# Tuning an antibody Fv against a response regulator

The target is a response regulator from Rhodobacterales, possibly a single domain of it.

Target sequence: MIPAIVVDDVAADRYIARRRLAKSQAFAPVEESPDGASFLERFFTDGGLTATLSGAQSPCLVLMDINMPGMNGFETLEEMQRRIHALPGKGSEVLVMMYTSSDNPLDKSRAADFPIVRHYIVKPLSDASVAQIIEECRSARLH

Starting Fv, with VH and VL each numbered sequentially: VH: DVQLQQSGAELVRPGASVKLSCKASGYTFTDGHIHWVKQTPVHGLEWIGAIFPDDDDTAYSQKFKGKATKTADKSSSTAYMELRSLTSEDSAVYYCTITQTGSPNFDYWGQGTLVTVSS VL: DIVMTQSPKSMSMSVGERVTLSCKASENISNFLSWYQQKPEQSPKLLIYGASNRATGVPDRFTGSGSATDFTLTLSSVQAEDLADYYCGQNKSLSLTFGAGTKLELK

Modelled complex:
């Protein structure tokens, strides 16, 4: 079972993403965070991914929204990357996919500059996107 | 430009069912989520649930599970809510409102439908 | 469900007075709070979202503040057209929940 979390400030969007991931039966119970700061406090600390999501056979899927109040998705990614650089090997514990309403080429280009970001998904989450997410998570290996 | 037009007032008997409609225009119907809200003088505004027209998935407030059923017709851009086994507690004004994907805000509301349950 | 508690239940004010309405959440909802205005015989209208952001077209006399569990809507100078019911609502978690409302009456 793949560990997963949805980081998004819109409760309905988190609900739908969680339900669509759960329909595949490939994911552990999906965690939710309403913003980047809460995510970094509860799930991805200075030591990297917390024990709640660690220890799995695959990396933790992180669906990351861009437009969130306070700490937005890109700022959250910047801080994640900073913490990963301080702890070599921890970057392989997460697989980030942008999950956003933005179809802006500049946002897509900026997301591609983050090594931990594997894919950019424009909402809503389709069955095809879920199948691709599962394949990418399963092809990634933890050592 | 976004408009939500709701069906007219209903006078119904206890035990009956009623089906309310909310016709949407001014946006791409499958890009929005339609929410239903009940209003009474005693309880104020109560969220009933939402329908997500792109795949017809739904969310319900626990209080309204079994009471309300929501559907959507993409071809007519219309959301429906059926209320079953009506009692006097179901007498209320029922609103539809939307959120667009990526926004938590109820910027647009229908005009409301008055449902009166009378013996 | 997250319980939203509004106070006062009602108040009567004169034009030009400063009004403060309270909304409290039963758990930490960060800034995921909205305020709605409902005038007689009308649908609710979004006033404030994200605790402190005015919706489009809302006069600057309306100010939202607070975070976590305690929130305030302030009207700096009440106008005649502000006669309405005011509701807070949280949008952190489904089920979405609202306060019972505050009725603002003008003398």
């Amino acid at each position: 079972m793949i560990p997963a979390i949805v980081v998004d400030d819109v409760a309905a969007d988190r609900y739908i993403a969680r339900r669509r991931l759960a329909k595949s039966q490939a994911f552990a119970p999906v965690e939710e965070s309403p913003d980047g700061a809460s995510f970094l406090e509860r799930f991805f600390t200075d030591g990297g991914l917390t024990a709640t999501l660690s220890g799995a056979q695959s990396p933790c899927l992180v669906l990351m929204d861009i437009n969130m109040p306070g700490m937005n998705g890109f700022e959250t990614l910047e801080e994640m990357q900073r913490r990963i650089h301080a702890l070599p090997g921890k970057g392989s514990e997460v697989l980030v996919m942008m999950y956003t309403s933005s179809d802006n080429p500049l946002d897509k280009s900026r997301a591609a500059d983050f090594p931990i970001v594997r894919h950019y998904i424009v909402k809503p989450l389709s069955d095809a996107s879920v199948a691709q997410i599962i394949e990418e998570c399963r092809s990634a290996r933890l050592h | 430009d976004v408009q939500l037009q709701q069906s007219g007032a209903e006078l119904v008997r206890p035990g009956a069912s009623v089906k309310l409609s909310c016709k949407a225009s001014g946006y791409t119907f499958t890009d929005g989520h339609i929410h239903w809200v009940k209003q009474t003088p005693v309880h104020g505004l109560e969220w009933i649930g939402a329908i997500f027209p792109d795949d017809d998935d739904t969310a319900y407030s626990q209080k309204f599970k079994g009471k309300a059923t929501k559907t959507a017709d993409k071809s007519s851009s219309t959301a429906y809510m059926e209320l079953r086994s009506l009692t006097s507690e179901d007498s209320a004004v029922y609103y539809c409102t939307i959120t667009q994907t990526g926004s938590p805000n109820f910027d647009y509301w229908g005009q409301g439908t008055l449902v009166t349950v009378s013996s | 469900d997250i319980v939203m508690t509004q106070s006062p239940k009602s108040m009567s004010m004169s034009v030009g007075e400063r009004v403060t309405l309270s909304c409290k959440a039963s758990e930490n909802i960060s800034n995921f709070l909205s305020w709605y205005q409902q005038k007689p015989e009308q649908s609710p209208k979004l006033l404030i979202y994200g605790a402190s952001n005015r919706a489009t077209g809302v006069p600057d006399r309306f100010t939202g503040s607070g975070s976590a569990t305690d929130f305030t809507l302030t009207l700096s100078s009440v106008q005649a057209e502000d006669l309405a019911d005011y509701y807070c609502g949280q949008n952190k978690s489904l089920s979405l929940t609202f306060g019972a409302g505050t009725k603002l009456e003008l003398k």

Every structure and binding outcome described here is computed, and none has been measured.

## Trial 1

The first trial combines VH D54->G, VH D57->W and VL L94->Y. In the starting design, VH D54 forms a salt bridge with target R20, while VH D57 pairs with target R19 and rests against I16. VL L94 lies against target A11 and Y15.

Predicted binding is greatly reduced, so the starting design remains the running best. The variant has no reliable pose to inspect. Losing acidic partners for the arginines and adding bulky rings could both hurt, but their effects cannot be separated.

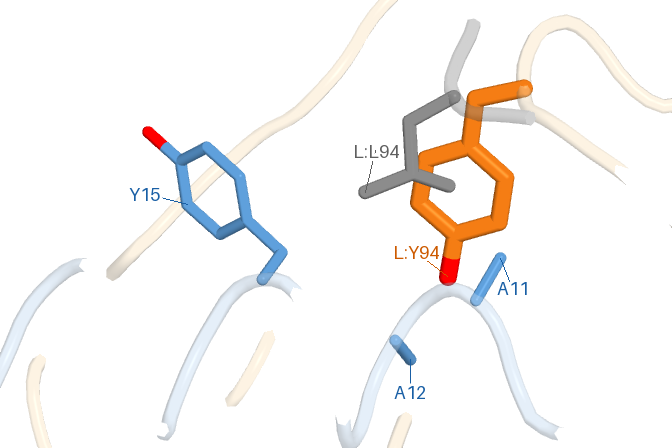
VL L94->Y is shown with the old side chain in gray, the new one in orange, and target A11, A12 and Y15 in blue. Dashes in these pictures mark polar contacts in a single prediction; the text follows the consensus of the predictions, so the two can differ.

## Trial 2

VH G102->A adds a methyl group to a CDR-H3 residue whose backbone hydrogen-bonds to target D13.

The calculation strongly disfavors the replacement, and glycine stays. The Fv can no longer be placed with confidence. Glycine fits tight spaces and adopts backbone angles that strain other residues, and the loop may need either property to reach target D13.

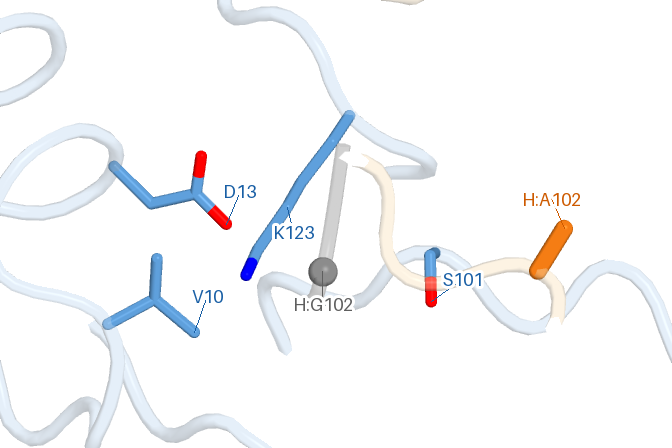
VH G102->A is laid onto the earlier design's pose, beside target V10, D13, S101 and K123.

## Trial 3

VH T99->S, VH P104->S and VL A55->H are made together. Of the old residues, only VH P104 has a steady target contact, with V10.

Predicted binding is essentially unchanged, and the replacements are not kept. VH S104 only grazes target V10, and the other two positions still make no lasting contact. Proline appears dispensable here, unless the accompanying changes mask its loss.

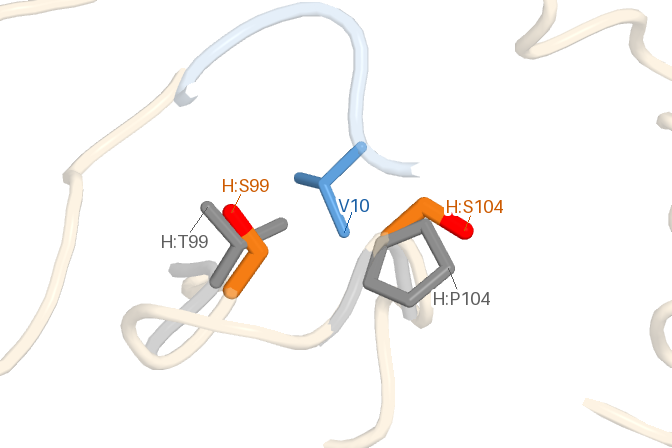
VH P104->S and VH T99->S are shown with target V10.

## Trial 4

This trial joins VH D57->F, VH T101->I and VH P104->S. Beforehand, VH D57 contacts target I16 and R19, VH T101 leans on target K123, and VH P104 meets target V10.

The calculation shows no clear preference, so the running best stands. VH F57 lies against target R19 and R20, VH I101 still meets target K123, and VH S104 brushes target D9, V10 and A11. The salt bridge from VH D54 to target R20 disappears. Aromatic packing against the arginines may offset the lost charge pairing.

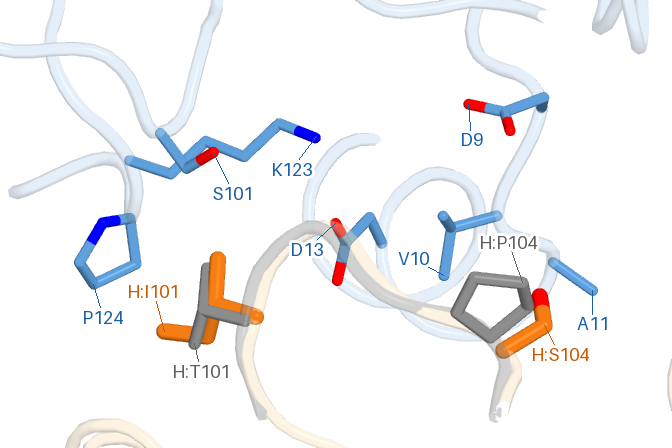
VH T101->I and VH P104->S appear with target D9, V10, A11, D13, S101, K123 and P124.

## Trial 5

VH P104->N, on its own, exchanges the proline resting on target V10 for an amide side chain.

Predicted binding is improved, and this variant becomes the running best. VH N104 keeps the contact with target V10 and adds hydrogen bonds to the backbone of target D9 and A11, where a loop enters a helix. These bonds probably explain the gain: proline cannot donate a hydrogen bond, and serine may be too short to make the same ones.

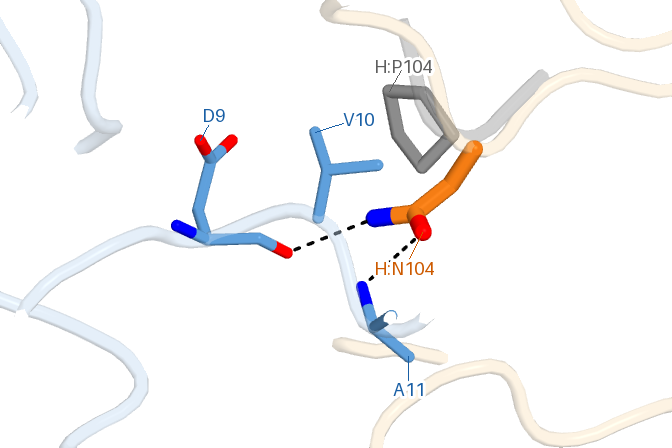
VH P104->N is shown beside target D9, V10 and A11.

## Trial 6

Next come VH S103->D, VL S93->G and VL L94->R. The serines lightly touch target V10 and A11, respectively, while VL L94 sits against target A11 and Y15.

The combination is strongly disfavored by the calculation and is dropped. No dependable pose emerges. Arginine may suit the leucine's largely nonpolar site poorly, but the added acid or the more flexible light-chain loop could also be responsible.

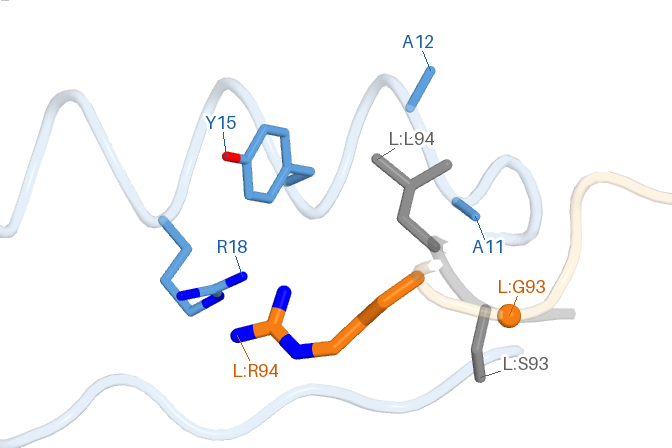
VL L94->R and VL S93->G appear with target A11, A12, Y15 and R18.

## Trial 7

VH A59->G removes a CDR-H2 methyl group that rests against target Y15.

Predicted binding is reduced, and alanine is retained. Glycine hardly reaches the tyrosine. Elsewhere, VH H33 trades its packing on target I16 for a hydrogen bond to target D13, and VH D54 loses its salt bridge with target R20. Even a small nonpolar contact seems to help seat the Fv on this helix.

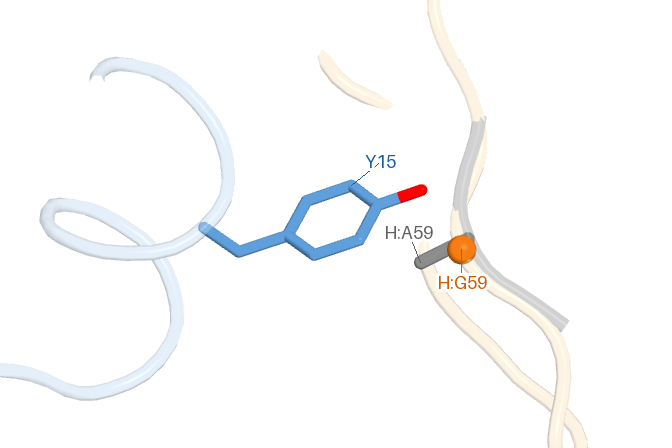
VH A59->G is shown next to target Y15.

## Trial 8

VH F52->Y adds a hydroxyl to the CDR-H2 ring that contacts target Y15 and I16.

The calculation disfavors it, leaving the running best as it is. The new ring keeps target I16 but meets P124 in place of Y15. VH H33 gains contact with target A12, while VH D55 stops packing against target R20. Accommodating the polar hydroxyl plausibly shifts the ring and its neighbors.

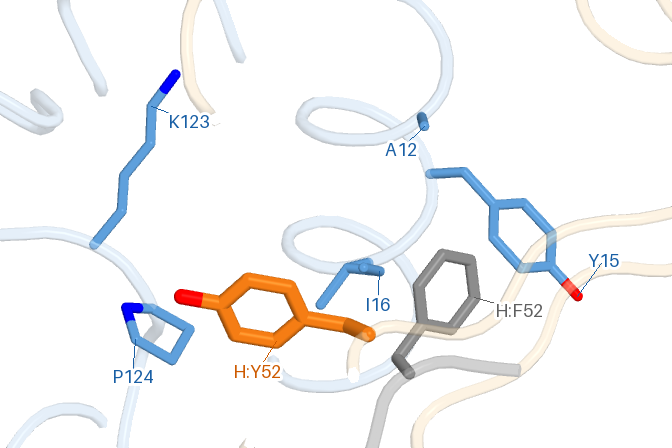
VH F52->Y appears among target A12, Y15, I16, K123 and P124.

## Trial 9

VH D57->S puts a small, neutral residue in place of the CDR-H2 aspartate paired with target R19.

The result is reduced predicted binding, so aspartate stays. Serine makes only glancing contact with target I16 and R19. Since phenylalanine is tolerated within the combination in trial 4, the likely problem is that serine gives up the salt bridge without supplying packing in return.

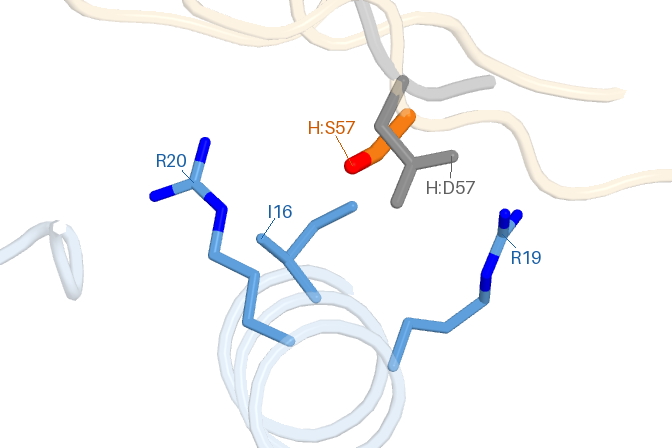
VH D57->S is shown with target I16, R19 and R20.

## Trial 10

In CDR-H1, VH H33->L replaces a histidine that lies against target I16.

This replacement is favored by the calculation and joins VH N104 in the running best. Leucine contacts both target A12 and I16. VH D57 gains packing against target R19, although VH F52 loses target Y15 and VL L94 loses target A11. An aliphatic side chain probably matches this nonpolar patch of helix better than a polar ring does.

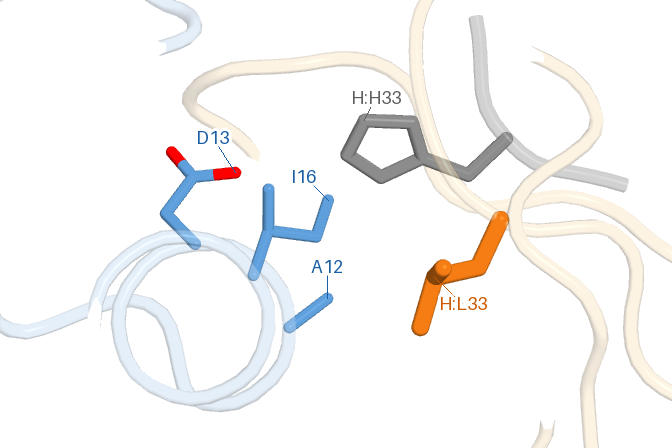
VH H33->L is shown beside target A12, D13 and I16.

## Trial 11

VH D55->Q, VH T99->N and VH T101->I are introduced together. VH D55 packs against target R20 and forms salt bridges with it and K23. VH T99 skims target A12, and VH T101 contacts target K123.

Predicted binding is improved, and all three replacements are carried forward. VH Q55 still lies along target R20, without the salt bridges. VH N99 lightly touches target V10 and A12, and VH I101 contacts target D13 as well as K123.

The neighbors adjust too. VH D57 moves its packing from target R19 to I16 and pairs with target R20, VL L94 regains target A11, and VH L33 loses target A12 and I16. Less crowding of negative charge in CDR-H2 and broader packing by isoleucine are both plausible benefits, but this trial cannot divide the credit.

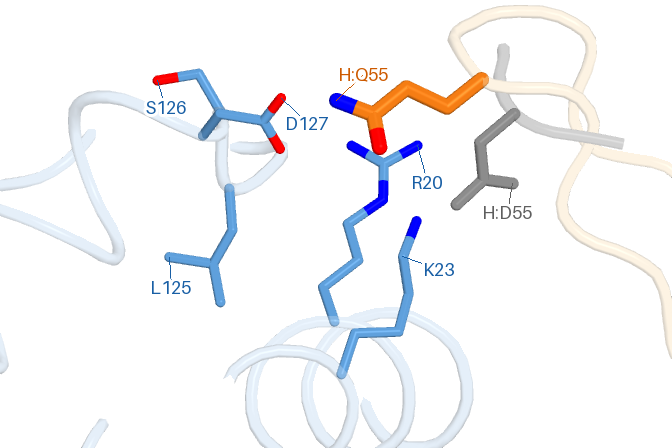
VH D55->Q appears with target R20, K23, L125, S126 and D127.

## Trial 12

VH F52->V shrinks a side chain that now spans target I16, R20 and P124.

Predicted binding is sharply reduced, and phenylalanine remains. Valine scarcely reaches target I16 and R20. VH D57 also loses target I16, though VH L33 recovers target A12. Together with the tyrosine result, this suggests that the site needs a side chain that is both large and nonpolar.

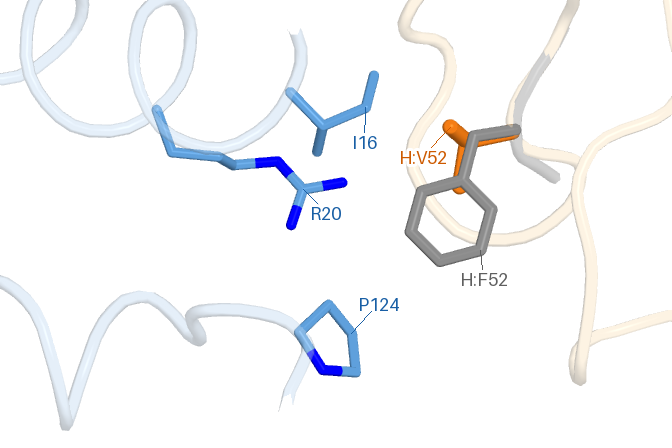
VH F52->V is shown with target I16, R20 and P124.

## Trial 13

VL N91->D turns an amide into an acid at a CDR-L3 position that only brushes target A11.

The calculation strongly disfavors the change, and it is discarded. Aspartate makes the same faint contact. VH L33 regains target A12 and I16, while VH D57 leaves target I16 and R20 to pair with R19. These contacts do not explain so large an effect, though partly burying a charge might.

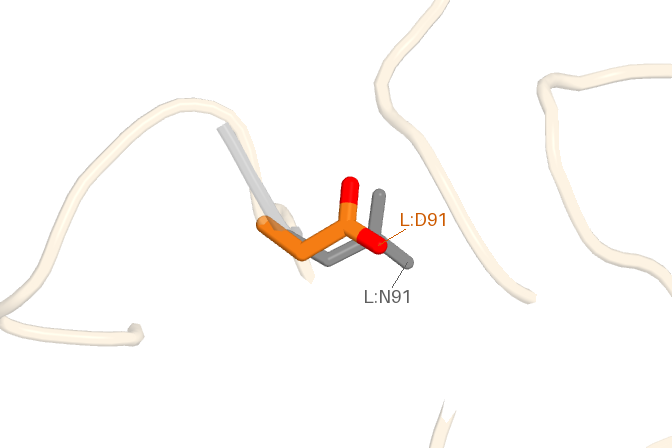
VL N91->D is shown with no target residue close enough to draw.

## Trial 14

VH Q100->K places a positive charge at a CDR-H3 position with no steady target contact.

The variant is favored by the calculation and becomes the running best. Lysine makes no steady contact either, so the interface offers no direct explanation. An effect on loop shape or longer-range electrostatics is possible.

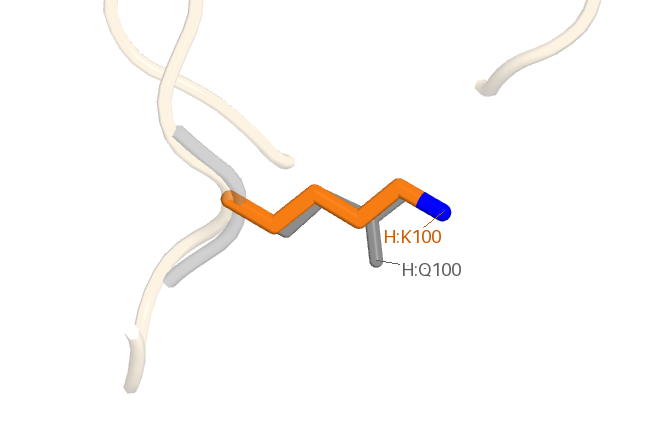
VH Q100->K appears without target residues, as none is near enough to draw.

## Trial 15

VL L94->T puts a smaller, more polar residue where leucine meets target A11 and Y15.

Predicted binding is reduced, so leucine is kept. Threonine touches the same residues, but the heavy-chain contacts rearrange. VH F52 loses target R20 and P124, and VH Q55 loses target R20. That arginine now engages the VH T30 backbone and VH D31, which also meets target P124. Leucine's nonpolar bulk may help set the orientation of the whole Fv.

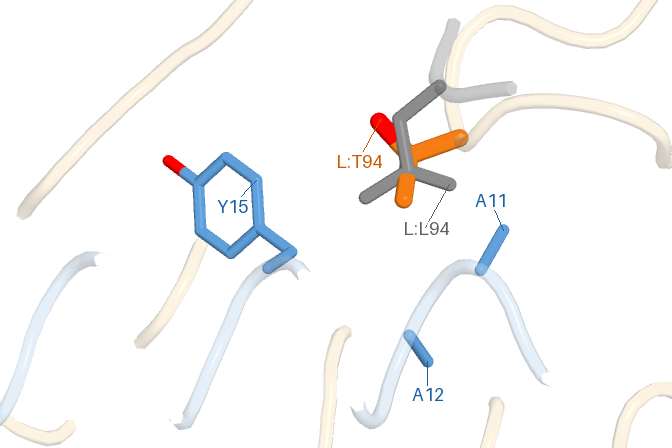
VL L94->T is shown beside target A11, A12 and Y15.

## Trial 16

VH Q55->D restores the original aspartate where glutamine lies along target R20.

Predicted binding is greatly reduced, and the running best keeps glutamine. VH D55 forms a salt bridge with target R20, but VH D57 switches from that arginine to target R19, and VH I101 loses target D13. This reversal isolates one replacement from trial 11 and supports the value of glutamine in the present background. Neighboring aspartates may compete for one arginine, so a new salt bridge need not be a net gain.

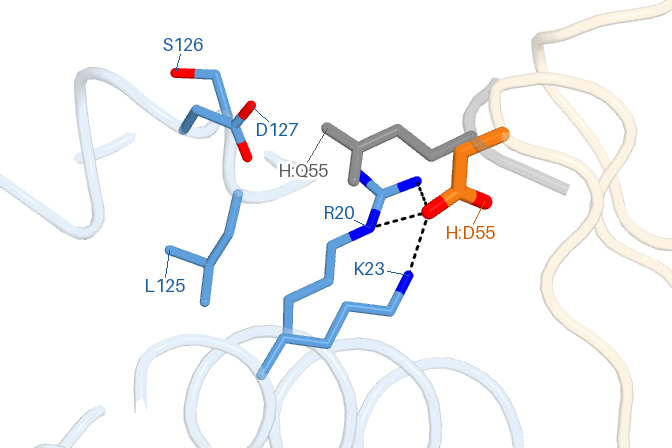
VH Q55->D appears with target R20, K23, L125, S126 and D127.

## The final design

The best design overall comes from trial 14 and carries VH H33->L, D55->Q, T99->N, Q100->K, T101->I and P104->N, with VL unaltered. Its predicted binding is greatly improved over the start, and its interface is modelled with confidence.

Final sequence: VH: DVQLQQSGAELVRPGASVKLSCKASGYTFTDGLIHWVKQTPVHGLEWIGAIFPDQDDTAYSQKFKGKATKTADKSSSTAYMELRSLTSEDSAVYYCTINKIGSNNFDYWGQGTLVTVSS VL: DIVMTQSPKSMSMSVGERVTLSCKASENISNFLSWYQQKPEQSPKLLIYGASNRATGVPDRFTGSGSATDFTLTLSSVQAEDLADYYCGQNKSLSLTFGAGTKLELK

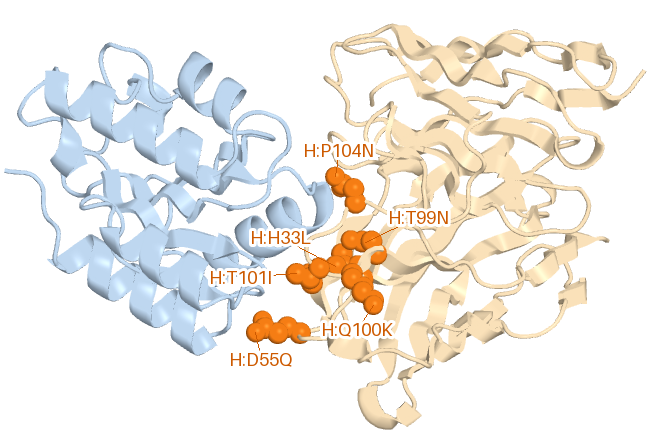
The final complex shows the target in pale blue and the binder in pale orange, with side chains that differ from the start as orange spheres.

## What this target wants from a binder

Along the target helix bearing A11, Y15 and I16, the predictions favor nonpolar side chains: leucine at VH 33 and VL 94, phenylalanine at VH 52 and alanine at VH 59. At target R20 and K23, they favor aspartates at VH 54 and 57 with a neutral glutamine at VH 55.

Near the start of that helix, the preferred residues are asparagine at VH 104, which bonds to the target backbone, and glycine at VH 102, beside target D13. VH I101 packs against target D13 and K123, although its own contribution is never isolated. Backbone hydrogen bonds from VH T58 to target Y15 and from VL K92 to target R14 complete the interface, along with VL F32 against target D9 and P34. Lysine at VH 100 is favored without any steady contact.

The predictions argue against shrinking VH F52, VH D57, VH A59 or VL L94, adding a hydroxyl to VH F52, giving VH G102 a side chain, or placing aspartate at VH 55 or VL 91.